# Antibody mutations against a GreA/GreB C-terminal domain protein

Target, a transcription elongation factor GreA/GreB C-terminal domain-containing protein from Bacteroidota: MIQAAEQEIVLTTGIYDLIKDHVRRKKVTVEEEEVLKNQLKKAKQVTRKNLPLDVVTIDTKVTVKNKTTNQEEIYTLVAPDRAKRRNNTESILSTIGLALVGCKIGDVIHWNFNTEQKELEIVNVERLV

Starting antibody Fv, with heavy and light chains each numbered sequentially: VH: QVQLQQPGTDLVKPGASVKLSCKASGYDFNRRAMHWVKQRPGQGLEWIGNIILLYDKINQNEKFKNKATLTVDKSSSTAYMHLSSLTSEDSAVYYCAIGVFGLKYWGQGTTLTVSS VL: DIVMTQSQKFMSTSVGDRVSVTCKASQNIHTFLAWYQQKPGQSPKALIYSAKNRVSGVPDRFTGSGSGTDFTLTISDVQSEDLTEYFCEQYNSTPPTFGGGTKLEIK

Structure prediction before any mutation:
């Protein structure tokens, strides 16, 4: 079972709808779908004006500490159509984007990446826009 | 009613190759990873590898990278494992299985006997 | 590779007893551990995932516990059909690896 943060995630209505449509279109594994549907059911939806600055969303640079490797990893999350490998950007709908979105600084996330479990702590969130 | 159907036995000669099959039904074949596991009598279970069909990704145990090749035929919902250069060490029961947090559904296994 | 050790290959018990099967990981696997039952001539059957969570349909007498490196499968009120073999599996890191198994036998 993929395990996300135990606390409610916070999403803008637009990002909530984007994730919901992605799941509805069967673009995630069955296991990912189970986790995401539960997260969406519990999610707090807010306007962008009311989204806390420490919450991961689209167009953020996120620093996580990988508790397994004890290394920091940095992810720049963007809209799906703007994700480019050469720019070191990740789609908000990628496996890592879905694992982090709506979480805040201090949250610890357990997520399955292929056949490897990762435990990630969010240590910084920087809005790029 | 997830089902993974495997042939029960296969007998082959040393040095030959074999292609083991696993026909899936009762779920969306593309949305679950397919795993292969080896079990020799008295020696327990060894994970060979998987295919994550949705992402077209193959992960293999390094121990089996020169022994096993994993493929799928999505049109027939069938997974295959090709074993090459067979020796007596390859005599085992081979399972296909699906799951992410533990392997929840297993085929009945194919007993492969490599004998001269 | 992470080595999973089930130190007891055989354990004797009686119907109605409480028995605990142990499994030790060579490094921290957090809670990414599953338990399986395997009867002779059959494929493995998943019992527990995430160290403590019962698979749907598994009787309440099967309980998983532990985290980190030390894990236990406890069977309370052992039934005759429980006198078979049990394996642990870590899925924290690739490759997933299995314990060598513990056979429960009648005392």
């Amino acid at each position: 079972m993929i395990q996300a943060a135990e606390q409610e995630i916070v999403l803008t209505t637009g990002i909530y709808d984007l994730i919901k449509d992605h799941v509805r279109r069967k673009k995630v594994t069955v296991e990912e779908e189970e986790v995401l549907k539960n997260q969406l059911k519990k999610a707090k939806q807010v306007t962008r004006k009311n989204l806390p600055l420490d919450v991961v969303t689209i167009d953020t640079k996120v620093t996580v500490k990988n508790k397994t490797t004890n290394q920091e990893e940095i992810y720049t999350l963007v809209a799906p159509d703007r994700a480019k490998r050469r720019n070191n950007t990740e789609s908000i709908l990628s496996t890592i984007g879905l694992a982090l979105v709506g979480c805040k600084i201090g949250d610890v996330i357990h997520w399955n990446f292929n056949t490897e479990q990762k435990e990630l702590e969010i240590v910084n969130v920087e809005r790029l826009v | 009613q997830v089902q993974l159907q495997q042939p029960g036995t296969d007998l082959v000669k040393p040095g030959a190759s074999v292609k083991l099959s696993c026909k899936a039904s009762g779920y969306d074949f593309n949305r679950r990873a397919m795993h292969w596991v080896k079990q020799r009598p008295g020696q327990g279970l060894e994970w060979i590898g998987n295919i994550i069909l949705l992402y077209d990704k193959i992960n293999q145990n390094e121990k089996f990278k020169n022994k096993a090749t994993l493929t799928v035929d999505k049109s027939s919902s069938t997974a295959y494992m090709h074993l090459s250069s067979l020796t007596s060490e390859d005599s085992a029961v081979y399972y296909c299985a699906i799951g992410v947090f533990g392997l929840k559904y297993w085929g009945q296994g194919t007993t492969l006997t490599v004998s001269s | 590779d992470i080595v999973m050790t089930q130190s007891q290959k055989f354990m004797s018990t009686s119907v109605g007893d409480r028995v605990s099967v142990t499994c030790k990981a060579s490094q921290n696997i957090h809670t990414f551990l599953a338990w399986y039952q395997q009867k002779p001539g059959q494929s493995p059957k998943a019992l527990i995932y995430s160290a403590k969570n019962r698979v749907s349909g598994v009787p309440d007498r099967f309980t998983g516990s532990g985290s980190g490196t030390d894990f236990t499968l406890t069977i309370s009120d052992v039934q005759s059909e429980d006198l078979t073999e049990y394996f642990c599996e870590q899925y924290n890191s690739t490759p997933p690896t299995f314990g060598g198994g513990t056979k429960l036998e009648i005392k």

All structures and outcomes here are computed predictions, and none has been tested in the laboratory.

## Light CDR3

Q: In trial 1, what does light N92->L do to the starting design?

A: Predicted binding is improved. Leucine keeps the backbone hydrogen bond to target Q117 and adds contact with target T68, whose methyl group may suit a nonpolar neighbour. Heavy N50 and N59 gain hydrogen bonds to target T115 and N114 respectively, while light T94 loses its bond to T115. The mutation is carried forward.

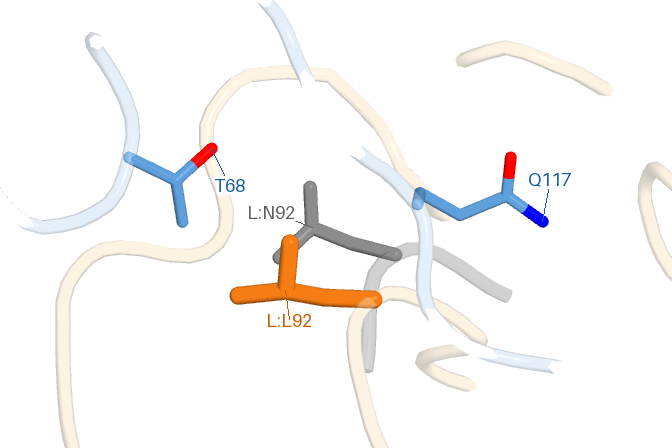
Light N92->L near target T68 and Q117, with the old side chain gray, the new one orange and target residues blue. Throughout, dashed lines are the polar contacts of just the one model drawn; the text goes by what most predictions agree on, which may be fewer bonds.

## The heavy-chain loops

Q: Trial 2 makes heavy Y55->K in CDR2. How does it compare with the best design so far?

A: It underperforms in silico. Tyrosine lies against target T29 and hydrogen-bonds to target E32. Lysine forms a salt bridge with E32 and a hydrogen bond to target T95 but leaves T29, suggesting that the ring's packing is worth more than the added charge pair.

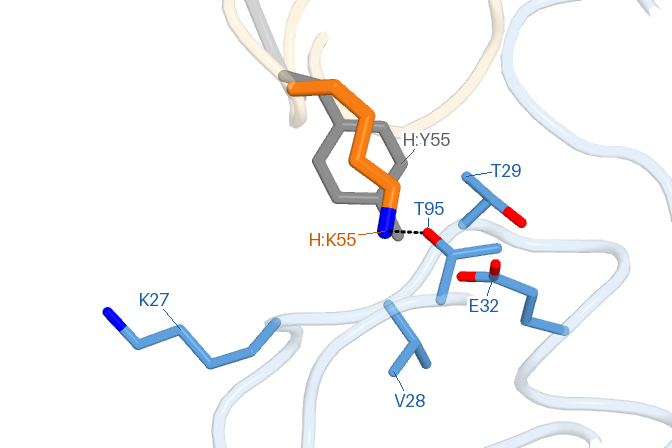
Heavy Y55->K with target T29, E32 and T95.

Q: What follows from heavy R31->Y, in CDR1, in trial 3?

A: Computed binding goes down sharply, and the antibody cannot be placed reliably. Arginine rests against target K26, T29 and V30, hydrogen-bonds to the V28 backbone and forms a salt bridge with E33, while its own backbone bonds to that of V30. Tyrosine cannot supply the charge, which probably matters despite the positive K26 nearby.

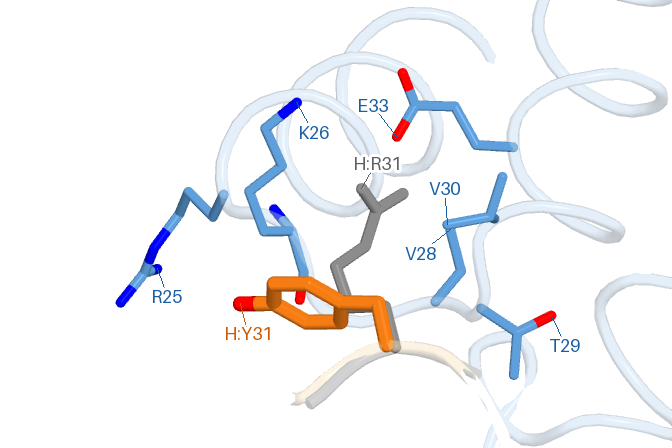
Heavy R31->Y laid onto the earlier pose, near target K26, V28, V30 and E33.

Q: Trial 4 combines heavy N50->I and heavy V100->D. What happens?

A: Predicted binding is reduced. In CDR2, isoleucine trades the hydrogen bond to target T115 for contact with target N114. In CDR3, valine touches target E31 and N112 and bonds through its backbone to Q117; aspartate keeps only E31, a like charge. Heavy R32 also loses its salt bridge to E31. Repulsion is plausible, but either mutation could contribute.

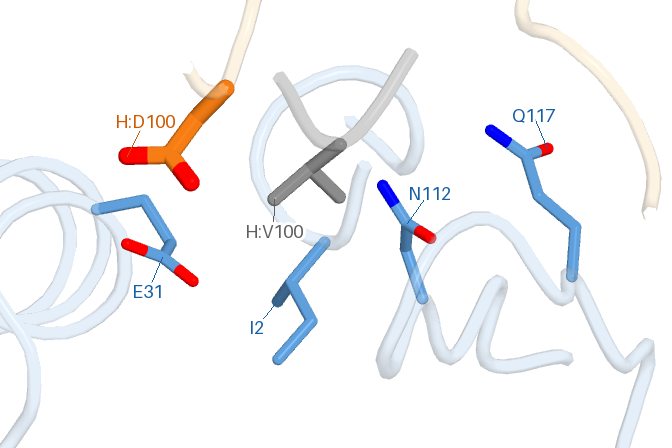
Heavy V100->D with target E31, N112 and Q117.

Q: How do heavy Y55->N and heavy V100->H fare in trial 5?

A: The pair underperforms badly in silico, leaving no dependable pose. Asparagine lacks the ring that covers target T29, and histidine is bulkier and more polar than the valine beside target E31 and N112. Their effects cannot be separated.

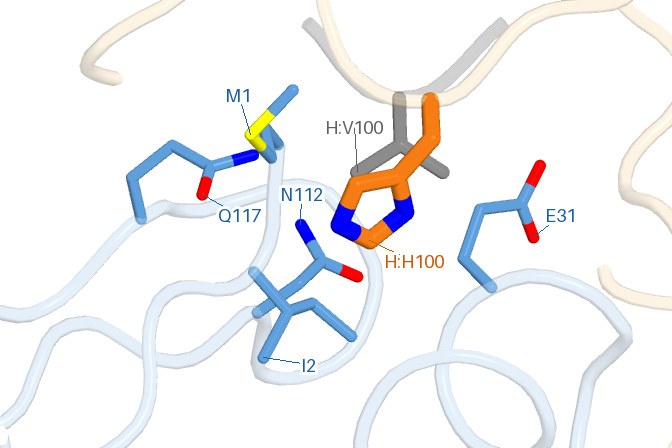
Heavy V100->H with target E31, N112 and Q117.

Q: What is the effect of heavy R31->Q in trial 6?

A: Computed binding goes down steeply, and the pose becomes uncertain. Glutamine can donate hydrogen bonds, but it is shorter than arginine and neutral. Polarity alone seems insufficient to link the target's V28 backbone and E33.

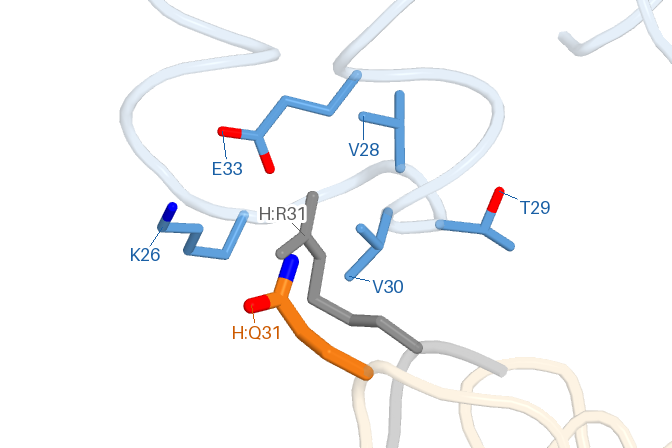
Heavy R31->Q with target K26, V28, V30 and E33.

## Heavy CDR1 and the light chain

Q: Trial 7 pairs heavy R31->Y with light T94->N. What is the result?

A: Predicted binding is greatly reduced, with no reliable placement. Light T94 hydrogen-bonds to target E116 through both backbone and side chain. Since heavy R31->Y alone causes a large drop, this says little about asparagine beyond its failure to compensate.

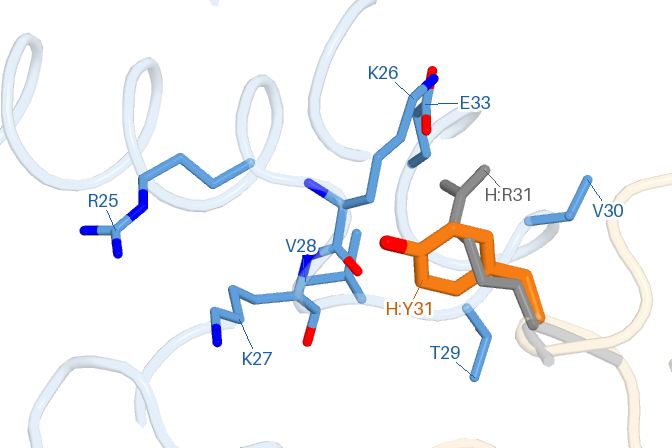
Heavy R31->Y laid onto the earlier pose, beside target K26, V30 and E33.

Q: What about heavy R31->S with light Y49->F in trial 8?

A: This variant underperforms by a wide margin in silico and has no trustworthy pose. Light Y49, in the framework, only grazes target M1. Serine's inability to reach target E33 is therefore the likelier cause, though it is not tested alone.

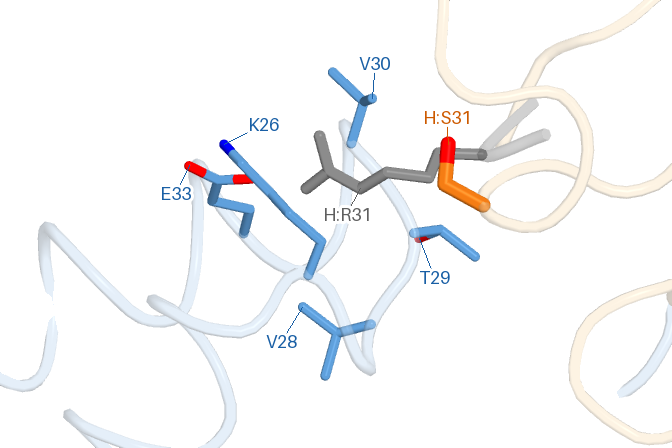
Heavy R31->S with target V28, V30 and E33.

Q: Where does light L92->S lead in trial 9?

A: Computed binding goes down. The backbone bond to target Q117 survives, but contact with target T68 disappears, along with the hydrogen bonds from heavy N50 and N59 to the target's N114–T115 stretch. Leucine outranks both serine and asparagine, suggesting that nonpolar bulk helps here.

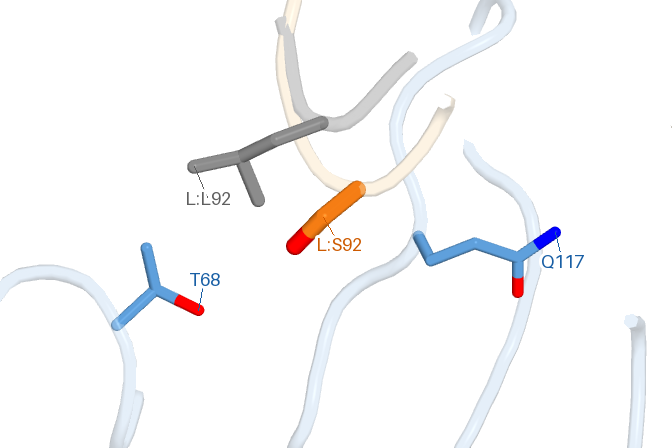
Light L92->S with target T68 and Q117.

Q: Trial 10 introduces light S93->T and light P96->L. How do they fare?

A: Together they outperform the best design so far in silico. Threonine hydrogen-bonds to target E116, which serine only brushes. Leucine lightly touches target T115, whereas proline has no stable contact. Light T94 also settles against T115, while heavy F101 leaves target M1 and I2. A closer fit along T115–E116 may explain the gain, though neither mutation can be credited alone. Both are carried forward.

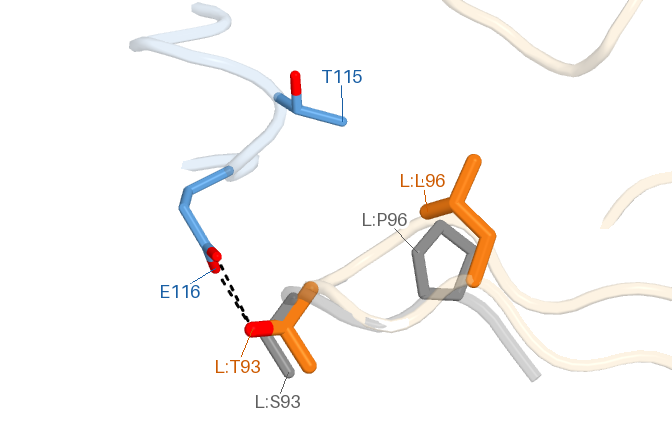
Light S93->T and P96->L with target T115 and E116.

## In and around heavy CDR1 and CDR2

Q: What does heavy R31->D do in trial 11?

A: Predicted binding is strongly reduced, and no pose is credible. A negative charge might seem to suit target K26, but aspartate is short and would be expected to repel target E33, arginine's salt-bridge partner.

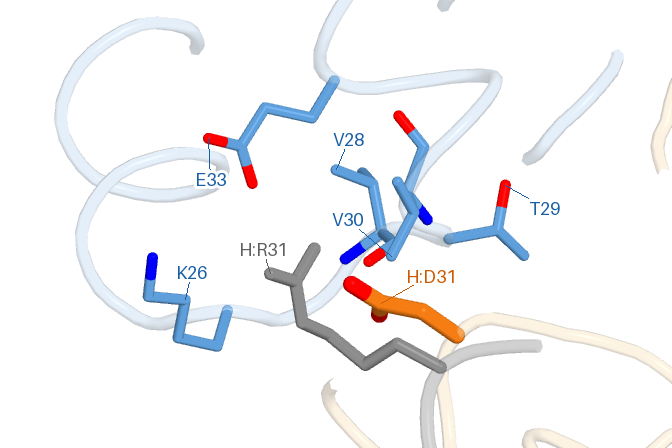
Heavy R31->D laid onto the earlier pose, near target K26 and E33.

Q: How does heavy D56->G, in CDR2, perform in trial 12?

A: Predicted binding is essentially unchanged. Neither residue makes lasting contact with the target, which may explain why removing the charge matters little. The mutation is not kept.

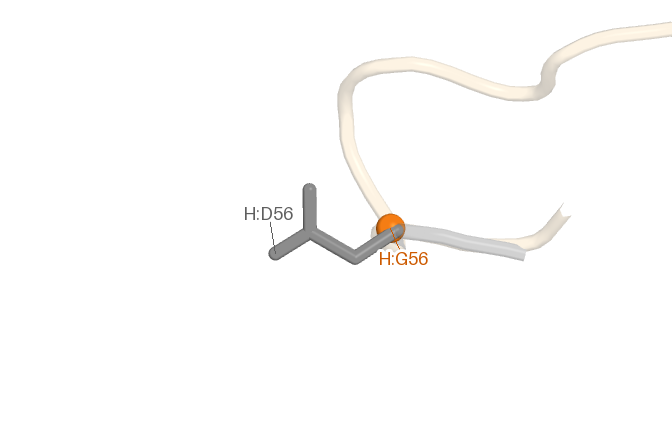
Heavy D56->G, with no target residue close enough to draw.

Q: Trial 13 makes heavy R31->F and heavy R32->T. What follows?

A: Computed binding goes down heavily, and the complex cannot be modelled with confidence. Both arginines touch target V30, and they pair with target E33 and E31 respectively. Neither replacement can form a salt bridge, but the separate cost of losing heavy R32 is unknown.

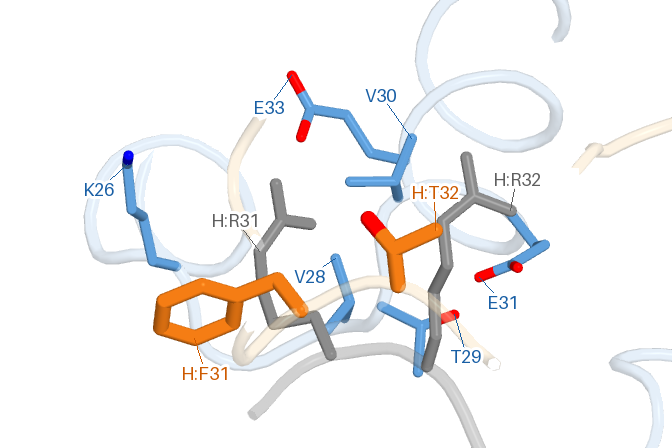
Heavy R31->F and R32->T with target V30, E31 and E33.

Q: What comes of heavy M34->I, in CDR1, in trial 14?

A: The design performs about the same in silico. One hydrophobic side chain replaces another, and neither steadily meets the target. Heavy F101 regains contact with target M1, as it does in trial 12, without evident benefit. Methionine stays.

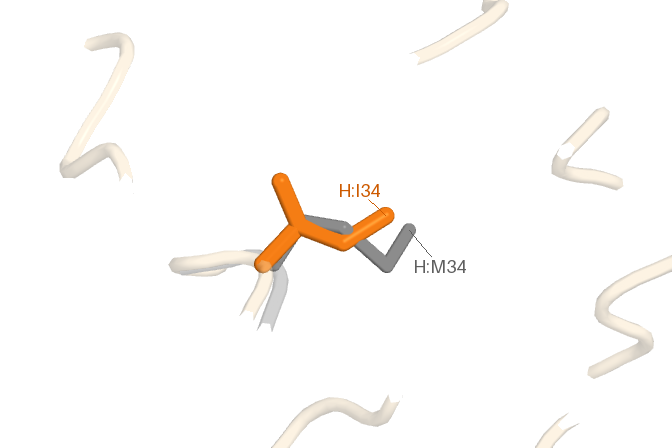
Heavy M34->I, with no target residue within drawing range.

## Heavy CDR3 and other loops

Q: What happens with heavy V100->N in trial 15?

A: Predicted binding is reduced. Asparagine still touches target E31 but loses the contact with N112 and the backbone bond to Q117. As it is neutral, repulsion cannot explain every loss at this position. A preference for valine's compact, nonpolar shape would fit the aspartate and histidine trials too.

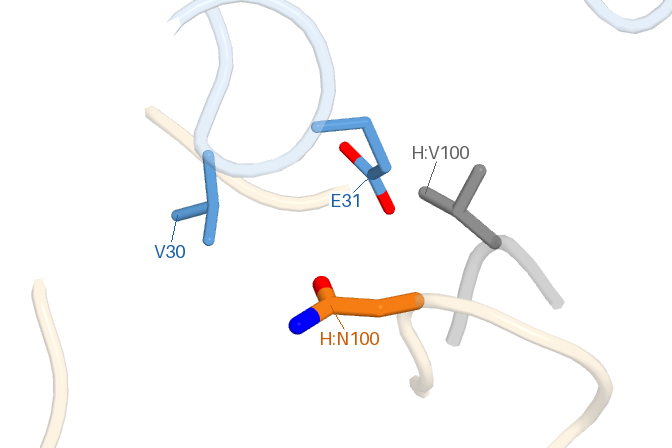
Heavy V100->N near target V30 and E31, with the old binder laid onto the new pose.

Q: Trial 16 combines heavy F101->I and light L96->K. How does it compare?

A: It underperforms in silico. Isoleucine meets target M1, whereas phenylalanine only skims Q117. Lysine goes beyond leucine's light touch on target T115, pressing against it and bonding to its backbone. However, heavy N59 loses its hydrogen bonds to target N114 and T115, and light Y91 loses its backbone bond to Q117. These losses may outweigh the gains, and either mutation could be responsible.

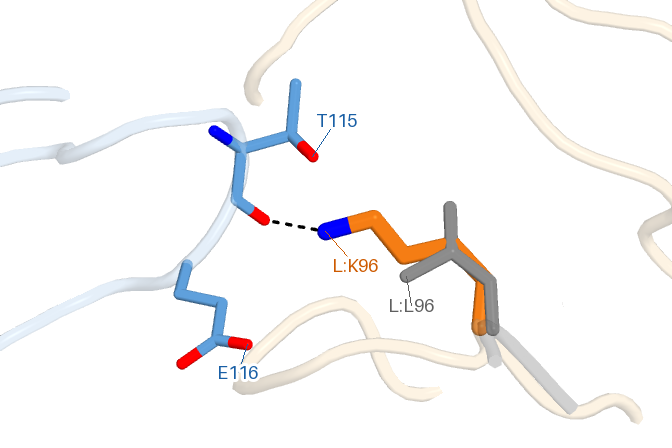
Light L96->K with target T115 and E116.

Q: In trial 17, what do heavy R31->S and heavy F101->H do?

A: Computed binding goes down markedly, with no reliable pose. Heavy F101 has only a faint contact with target Q117, so losing arginine's hold on the target's K26–E33 stretch is the more probable cause. Histidine's own effect is unresolved.

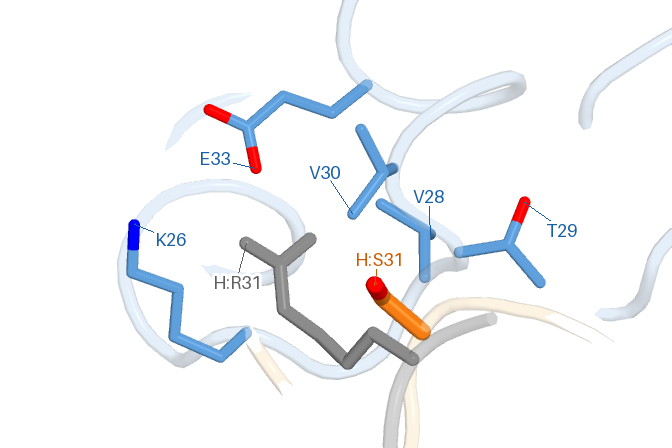
Heavy R31->S laid onto the earlier pose, with target V28, V30 and E33.

## What the target wants from a binder

The best design overall comes from trial 10 and carries light N92->L, S93->T and P96->L. Its predicted binding is much improved over the start, and its modelled interface is moderately confident.

Final design: VH: QVQLQQPGTDLVKPGASVKLSCKASGYDFNRRAMHWVKQRPGQGLEWIGNIILLYDKINQNEKFKNKATLTVDKSSSTAYMHLSSLTSEDSAVYYCAIGVFGLKYWGQGTTLTVSS VL: DIVMTQSQKFMSTSVGDRVSVTCKASQNIHTFLAWYQQKPGQSPKALIYSAKNRVSGVPDRFTGSGSGTDFTLTISDVQSEDLTEYFCEQYLTTPLTFGGGTKLEIK

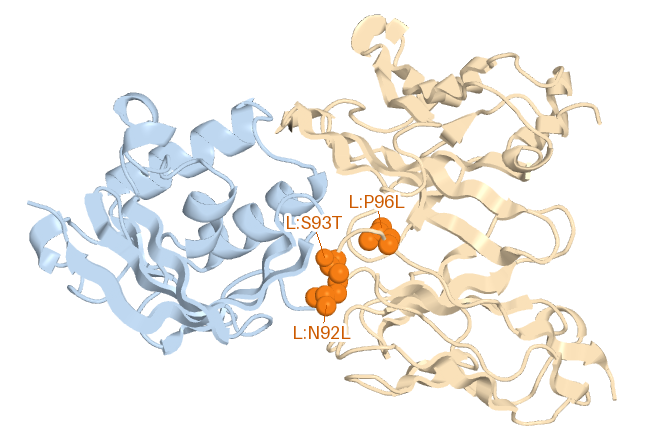
The final complex, with the target pale blue, the binder pale orange and side chains that differ from the start as orange spheres.

Along target K26–E33, the predictions favor a long, positive arginine at heavy 31 above all, since every variant lacking it suffers a large drop. Heavy R32 pairs with target E31, though it is never tested alone. Heavy 55 is better served by tyrosine, which both covers target T29 and bonds to E32, than by lysine. Heavy 100 appears to suit a small, nonpolar valine.

Along target N114–Q117, the predictions favor leucine at light 92, although its T68 contact does not persist in the final model, and threonine at light 93 together with leucine at light 96. The polar side chains of heavy N50, heavy N59 and light T94 supply hydrogen bonds to this stretch.

They argue against replacing heavy R31, putting polar or acidic residues at heavy 100, and gaining new contacts at the cost of established ones. The substitutions tried away from the target, at heavy 34 and 56, make little predicted difference.